The target is an endonuclease/exonuclease/phosphatase family metal-dependent hydrolase from Actinomycetota.

Target sequence, possibly a single domain: MSWNLWWRFGDWQARRRAILAVLAAAQPDLCGLQEVWADRDANLAEWLAGELGMHWAWGPAGEQQGWHDRIGDPSVDFGVAILSRWPIREPHVAELPDDASRPALSALIDAPHATVPFVTTHLSSMPWHSGRRIRQLTWLAEHAATRSVDAHPPVVTGDFNAMPDSDEIRRFQGVLTEPAYPGLSFIDAWRFADPADPGFTWDRRNPAVAVGPVPSARIDYVHIGLRWHGPGQVRSVRLAGTEPVDGVWPSDHAAVVADLSEA

Starting nanobody, numbered sequentially rather than by an antibody scheme: QVQLQESGGGLVQPGGSLRLSCTASESILSLISVGWYRQISGKERELVARIYIISELTDYSDSVKGRFTITRDNTKNTVYLQMNSLKRGDTAVYYCNAVAPKFGRFQQIWGQGTQVTVSS

Co-folded model of the target and the binder:
């Protein structure tokens, strides 16, 4: 699963309970979470992991000042996180190229069927950052490959802040255009959905999205390193968090949930 | 297949410096990453430093940041680890590591290791 949790924006205290309800219903084995908050007393990912009986890892942004300024609170940090049903080994936090306010978190997941290389990230968000996102995704492909093991393809999740037809996404996937690396391609899990479903993770049906001028878009992904055989083949894909929970929208993003083969 | 040859290990006093070299049998431009791991006696192998070949970005463990520098010379197919301000806790076997694409997978390639001993 990949899900941007919308940090401390909106009614984040009510949204926290709605987020937990969505996760409890979806019962994911692995989650890449973006826009996760931490303060002196609590981390949202730690709290979710405790409620769900999961392991967790934290990936704080290297530069926090811009985030502190946006909410006027220097005590609240921004980052990404992993939740896992299974033990998390070798967690590693990196800053994305050209944006120290944006982290990537990678780890090795000791699943019963395989060690799973798992990455979650949150790319630079401005429309004119396409060239920056190309550099970020070039590094992300190298990093995912470097963390790879024979037992399972790398799973790369996140808020990529780019649409499927963008230069940065097409180059990263290496299917519709020349990949950044010969022999390095990533499968977009949403390509296995109904062709008529656009998979909007940023959807104007959500009141938090509809107040702005931005059209609905698919900008959140579950990517899997290309392998011809073995575990990690996409069996199904869906959205979660697309409806309010007791009148509360859990986030301004929907989650992407992909079911991967174990053999 | 790419082979890795380390050199430059040895005995050094605390506060001293060493430079490790890792030479690849083929062009490093065909690799995804090249780096250094170390194994302290009785512990698991750990990352020291890595360079990503196309993005040219570097990764360092917290224990070596500001003291160690990874660099490359593409014309010699060689990656260097400059180790400054060495401490007794840096005593380990240092392994060169590379990652290469291999027909729908990735191959981890390891050198044989070189001993670094920091002792007075």
């Amino acid at each position: 699963m990949s899900w941007n949790l919308w940090w401390r924006f909106g009614d984040w205290q009510a949204r926290r309970r709605a987020i937990l309800a969505v996760l409890a219903a979806a019962q994911p084995d692995l989650c890449g979470l973006q826009e996760v908050w931490a303060d002196r007393d609590a981390n949202l990912a730690e709290w979710l992991a405790g409620e769900l009986g999961m392991h967790w890892a934290w990936g704080p942004a290297g530069e926090q000042q811009g985030w502190h300024d946006r909410i006027g609170d220097p005590s609240v940090d921004f980052g990404v996180a992993i939740l896992s049903r299974w033990p998390i080994r070798e967690p590693h936090v990196a800053e994305l190229p050209d944006d120290a306010s944006r982290p990537a978190l990678s780890a090795l997941i000791d699943a019963p069927h395989a060690t799973v290389p798992f990455v979650t990230t949150h790319l630079s968000s401005m429309p004119w950052h396409s060239g920056r996102r190309i550099r970020q995704l070039t590094w992300l492909a190298e990093h995912a490959a470097t963390r790879s093991v024979d037992a399972h393809p790398p799973v790369v999740t996140g808020d990529f802040n780019a649409m499927p037809d963008s230069d940065e996404i097409r180059r990263f996937q290496g299917v519709l255009t020349e990949p950044a690396y010969p022999g390095l391609s990533f499968i977009d899990a949403w390509r296995f959905a109904d062709p008529a479903d656009p998979g909007f993770t940023w959807d104007r049906r959500n009141p938090a999205v509809a107040v702005g001028p931005v059209p609905s878009a698919r900008i959140d992904y579950v990517h899997i390193g290309l392998r011809w055989h073995g575990p990690g083949q996409v069996r199904s894909v869906r959205l979660a968090g697309t409806e309010p929970v007791d009148g509360v929208w859990p986030s301004d993003h929907a989650a992407v949930v992909a079911d991967l083969s174990e053999a | 297949q790419v082979q890795l040859q380390e050199s430059g290990g040895g005995l050094v006093q605390p506060g001293g410096s060493l430079r490790l070299s890792c030479t690849a049998s083929e062009s490093i431009l065909s690799l995804i990453s090249v780096g250094w791991y170390r194994q302290i006696s009785g512990k698991e192998r750990e990352l020291v430093a890595r360079i990503y070949i196309i993005s040219e970005l570097t990764d360092y463990s917290d224990s070596v940041k500001g003291r160690f520098t990874i660099t490359r010379d593409n014309t010699k197919n060689t990656v260097y680890l400059q180790m400054n301000s060495l401490k007794r806790g840096d005593t380990a076997v240092y392994y060169c590591n590379a990652v290469a694409p291999k027909f729908g997978r990735f191959q981890q390639i390891w050198g044989q290791g070189t001993q670094v001993t920091v002792s007075s």

All structures and outcomes here are computed, not measured, so every effect on binding is a prediction.

The first mutant, G104D, is predicted to improve binding greatly over the starting design. In the binder's CDR3, G104 only grazes target L226 and R227. The aspartate lies against R227 and W228 and hydrogen-bonds to the W228 backbone, while binder F103 gains contact with W228 and binder I54 with target T138. A short acidic side chain probably anchors the loop by accepting a backbone hydrogen bond beside a positive residue. This mutant becomes the incumbent.

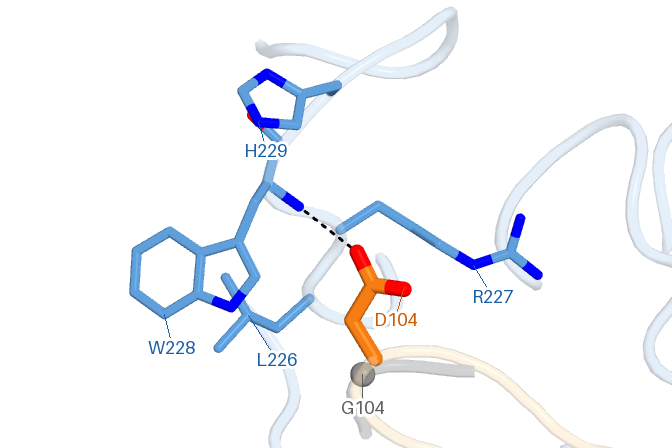
G104D beside target L226, R227, W228 and H229, with the old side chain gray, the new one orange and target residues blue. Here and below, any dashes link polar atoms that lie close in one sampled model; only those that persist from model to model count as bonds in the text.

F103S+D104S is a much poorer predicted binder than the incumbent. Serine at CDR3 position 103 gives up the phenylalanine's contact with target W228. Serine at 104 loses the hydrogen bond to that residue's backbone and merely brushes L226, R227 and W228. Both edits loosen the same patch, so their shares of the loss cannot be separated. Neither is kept.

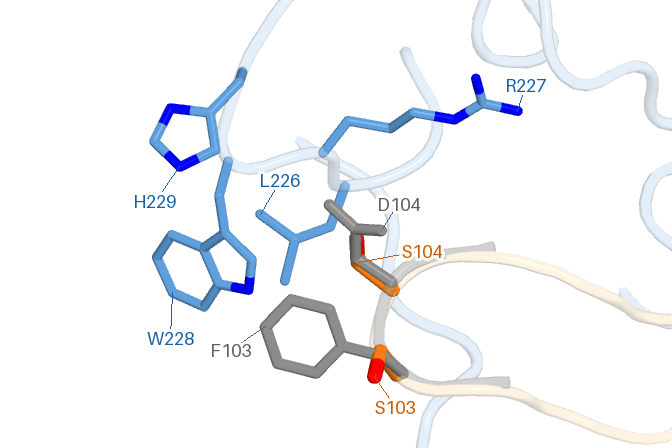
F103S+D104S with target L226, R227, W228 and H229.

I54K+L57A, in CDR2, comes out ahead in the prediction. Binder K54 retains the isoleucine's contacts with target T138 and Y181 and its backbone hydrogen bond to E142, and also reaches A180. Binder A57 still touches target W139 but no longer meets P97. Lysine's long hydrocarbon stem may stand in for isoleucine while its charge stays solvated, although the gain cannot be assigned to either edit alone. Both are carried forward.

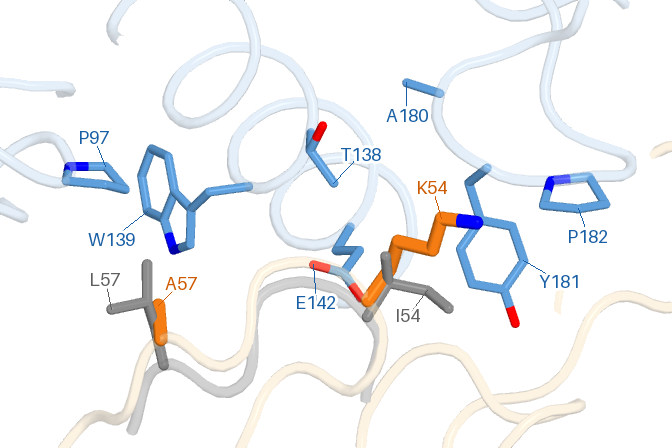
I54K+L57A among target P97, T138, W139, E142, A180, Y181 and P182.

P101R is predicted to strengthen binding. The CDR3 proline makes only glancing contact with target Y181, whereas the arginine rests against G183 in the same target loop. No salt bridge appears, so the benefit may come from a longer side chain covering the backbone that glycine leaves exposed, or from releasing proline's constraint on CDR3. R101 joins the incumbent.

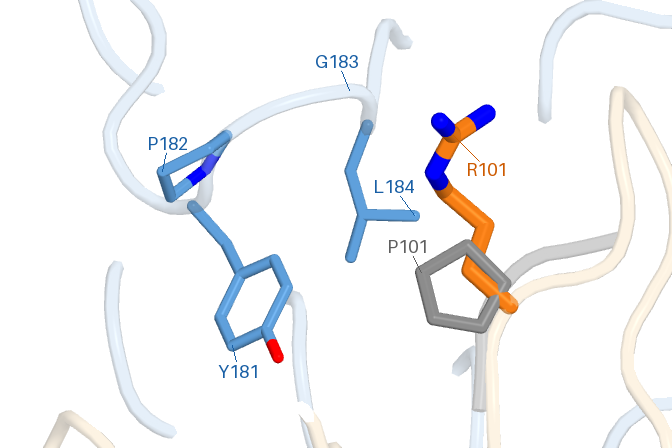
P101R next to target Y181, P182, G183 and L184.

Y52V is predicted to impair binding severely. In CDR2, Y52 spreads across W139, E142, H143 and T146 on a target helix and hydrogen-bonds to H143. Valine scarcely reaches E142 and T146, and the hydrogen bonds from binder L31 to target Y181 and from binder S33 to target T146 disappear. A small branched side chain seems unable to cover this helical face. The incumbent keeps Y52.

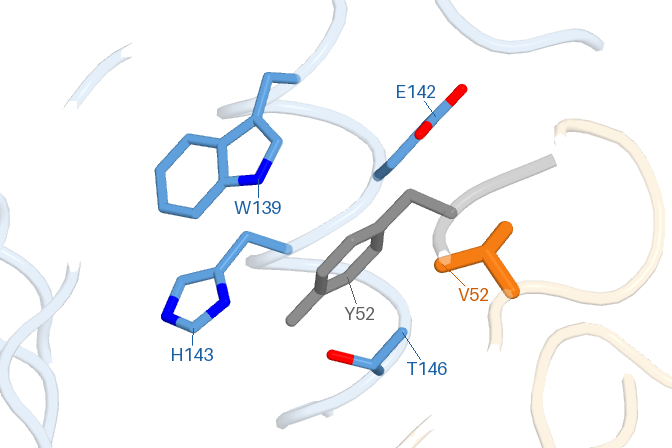
Y52V facing target W139, E142, H143 and T146.

I32S, in CDR1, comes out behind in the prediction. The isoleucine nestles against target E142, A145 and Y181, but serine engages only Y181, through side-by-side contact and a backbone hydrogen bond. Its binder neighbors L31 and S33 lose their hydrogen bonds to the target. A new salt bridge between binder R105 and target D150 apparently does not repay the lost nonpolar bulk between helix and loop, and the edit is dropped.

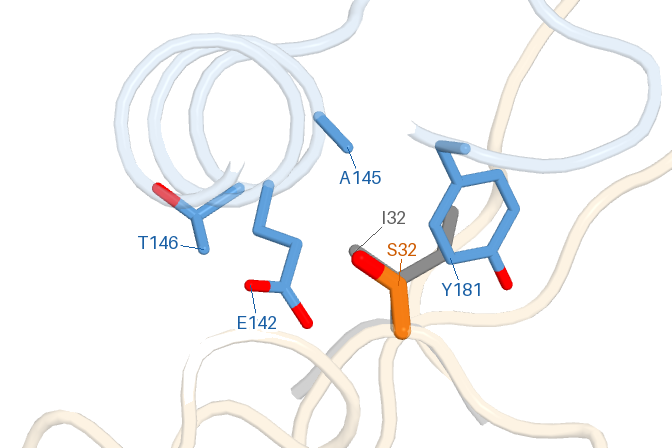
I32S with target E142, A145, T146 and Y181.

A57R is predicted to weaken binding. The arginine preserves the alanine's contact with target W139, reaches P97 and hydrogen-bonds to the E95 backbone. Elsewhere, binder K54 parts from target P182 and binder R105 from target D150. The local gains do not explain the result, though confining and desolvating a long charged side chain may cost more than they return. A57 stays.

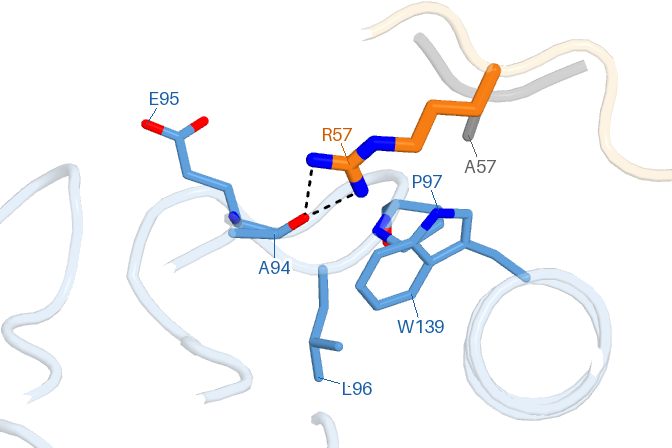
A57R near target A94, E95, L96, P97 and W139.

Y52R falls far behind the incumbent in the prediction. Like tyrosine, arginine touches target W139 and E142 and hydrogen-bonds to H143, and it adds a salt bridge to E142. It loses contact with T146, however, and the hydrogen bonds of binder L31 and S33 vanish as they do with valine. Charge pairing seems a poor substitute for the broad, rigid aromatic ring, and Y52 is retained.

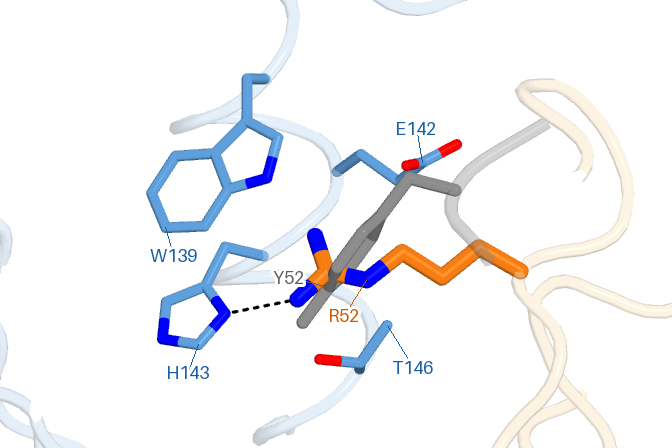
Y52R against target W139, E142, H143 and T146.

With R105N+F106Y in CDR3, predicted binding is much weaker. N105 replaces the arginine's contacts with target D150 and R227 by hydrogen bonds and removes a positive charge near R227. Y106 meets target A145, S148 and L184 just as phenylalanine does, while binder F103 loses target W228. These changes hardly account for so large a drop. The added hydroxyl might be poorly accommodated, but neither edit is tested alone, and both are discarded.

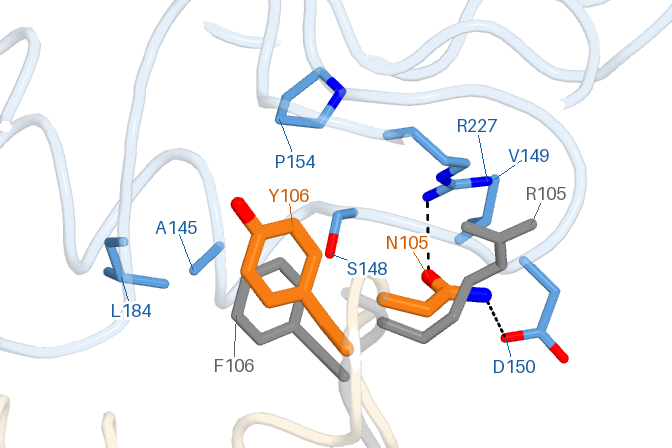
R105N+F106Y among target A145, S148, V149, D150, P154, L184 and R227.

S55V is a poorer predicted binder. In CDR2, S55 hydrogen-bonds to target E142 through both its backbone and its hydroxyl. Valine keeps the backbone bond and the contacts with T138 and W139, and newly engages R135, but its side chain offers the carboxylate no donor. That loss plausibly outweighs the added contact, particularly as binder A57 also leaves target W139. The incumbent is unchanged.

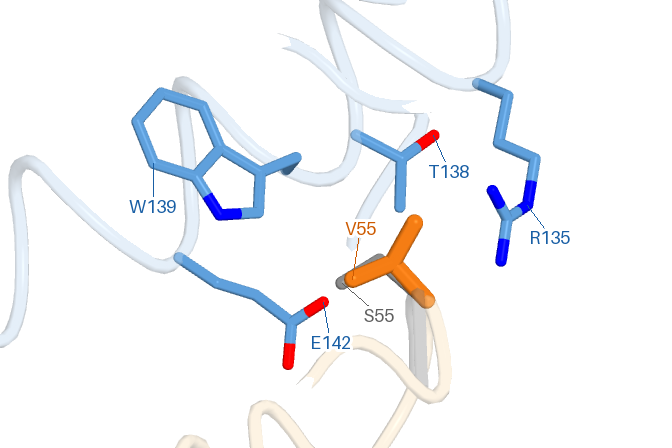
S55V beside target R135, T138, W139 and E142.

I53N leaves predicted binding about the same. Either residue at this CDR2 position hydrogen-bonds to target E142 through its backbone. The asparagine adds a hydrogen bond to target Y181, but binder L31 loses its own bond to Y181 and binder K54 loses contact with target P182. Gains and losses may simply cancel, and I53 remains.

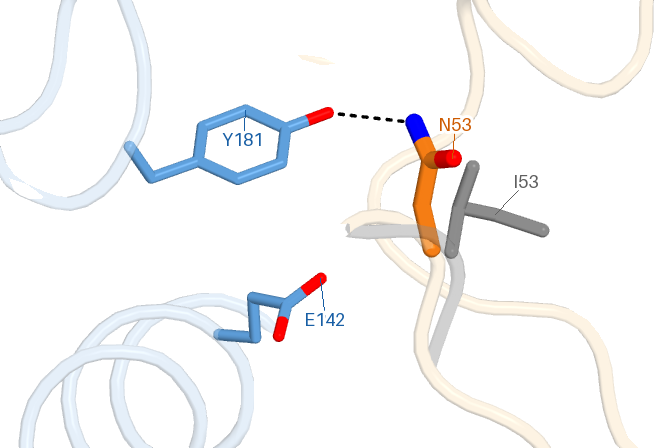
I53N with target E142 and Y181.

D59G is predicted to improve binding. The CDR2 aspartate hydrogen-bonds to target H92, whereas glycine makes no lasting contact. Binder S55 gains a backbone hydrogen bond to target R135, while binder Y52 and K54 lose contact with target T146 and P182, respectively. The contacts offer no clear explanation; glycine may let CDR2 settle differently or spare the cost of desolvating a carboxylate. This mutant becomes the incumbent.

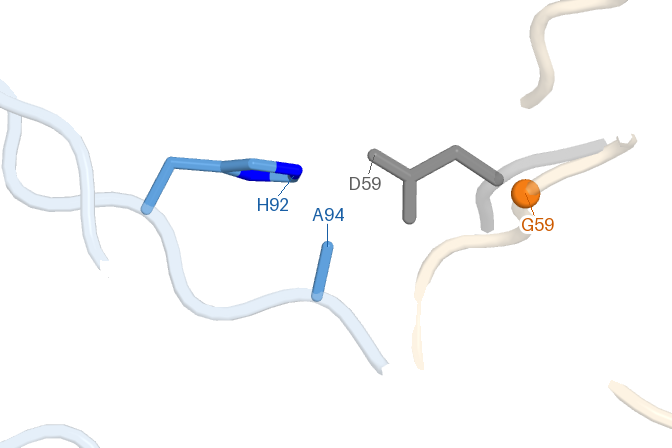
D59G near target H92 and A94.

R50A comes out behind the new incumbent in the prediction. The CDR2 arginine leans on target T146, and alanine has no stable contact with the target. Binder I32 also loses its backbone hydrogen bond to target Y181, although binder L47 and K54 gain contacts. The long side chain probably helps seat the binder on the helix, and it is kept.

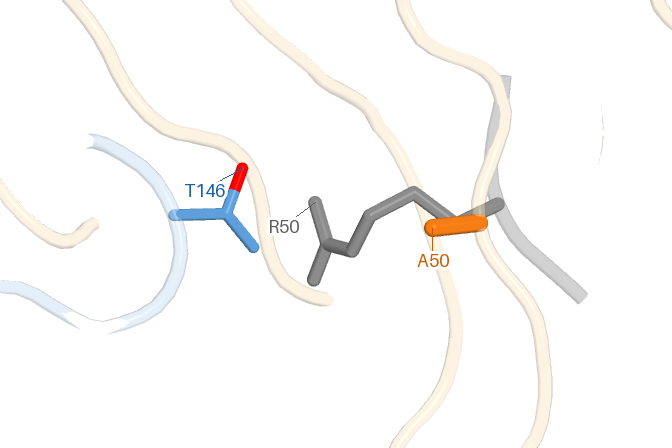
R50A beside target T146.

Y52S is predicted to weaken binding sharply. Serine touches only target E142, forfeiting the tyrosine's contacts with W139 and H143 and its hydrogen bond to H143. Together with the valine and arginine mutants, this suggests that the position needs the ring, both to cover the helix and to carry a hydroxyl as far as H143. The edit is rejected.

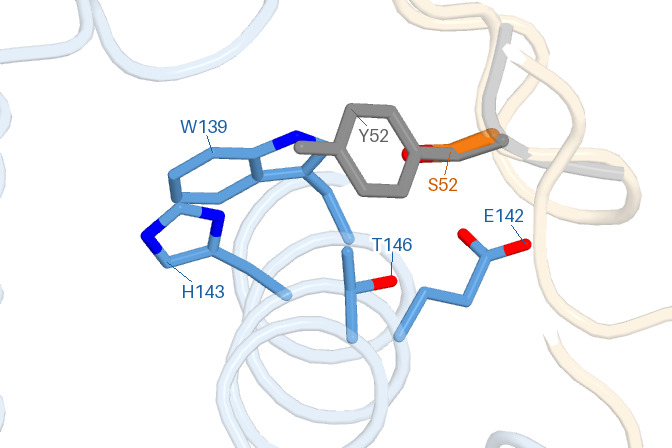
Y52S facing target W139, E142, H143 and T146.

S33V+S55N is a far poorer predicted binder. In the incumbent, the hydroxyl of S33 in CDR1 hydrogen-bonds to target T146, and that of S55 in CDR2 to target E142. The mutant cannot be placed reliably on the target, so its contacts are unknown. Disrupting these close polar pairings is a plausible cause, but neither edit can be singled out, and neither is adopted.

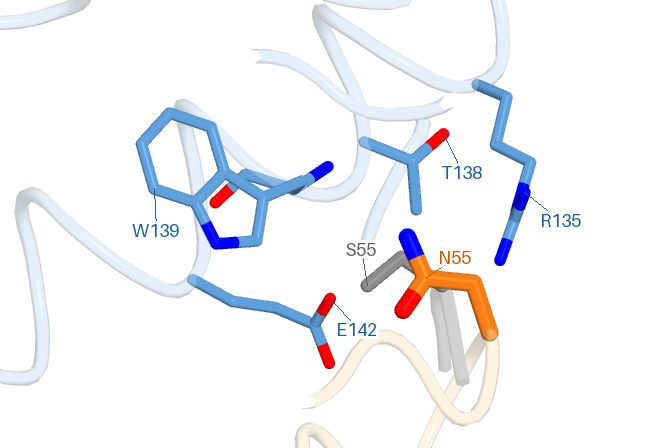
S55N, with the mutant overlaid on the earlier design's pose, beside target R135, T138, W139 and E142.

The best design overall is I54K+L57A+D59G+P101R+G104D. It is a far better predicted binder than the starting nanobody, and its interface is modeled with confidence.

Final sequence: QVQLQESGGGLVQPGGSLRLSCTASESILSLISVGWYRQISGKERELVARIYIKSEATGYSDSVKGRFTITRDNTKNTVYLQMNSLKRGDTAVYYCNAVARKFDRFQQIWGQGTQVTVSS

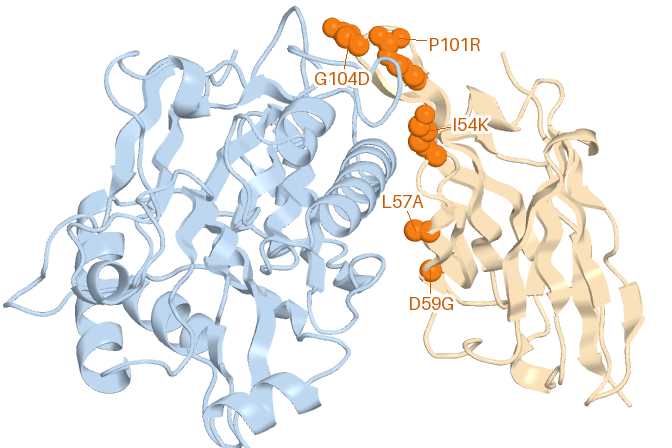
The whole final complex, with the target pale blue, the binder pale orange and side chains that differ from the start as orange spheres.

The predictions favor a binder that covers the target helix from R135 to T146 and holds the neighboring loops. On the helix, they favor tyrosine at binder position 52, a small hydroxyl at 55 for target E142, and the reach of arginine at 50 toward target T146. The backbone of binder residues 53 to 55 also bonds to E142, and binder S33 to T146. Binder position 32 is best served by nonpolar bulk between the helix and target Y181.

In CDR3, the largest predicted gain comes from aspartate at 104, against target R227 and W228 and flanked by binder F103. Arginine is preferred to proline at 101, beside target G183. Binder R105 with F106, like K54 with A57 in CDR2, is supported only as a pair. Position 53 tolerates asparagine, and 59 does better with glycine than with aspartate.

The predictions disfavor replacing Y52 with valine, serine or arginine, shrinking I32 or R50, putting valine at 55 or arginine at 57, and trimming F103 and D104 together. An extra hydrogen bond or salt bridge is not enough by itself to improve predicted binding, especially when established contacts are lost in exchange.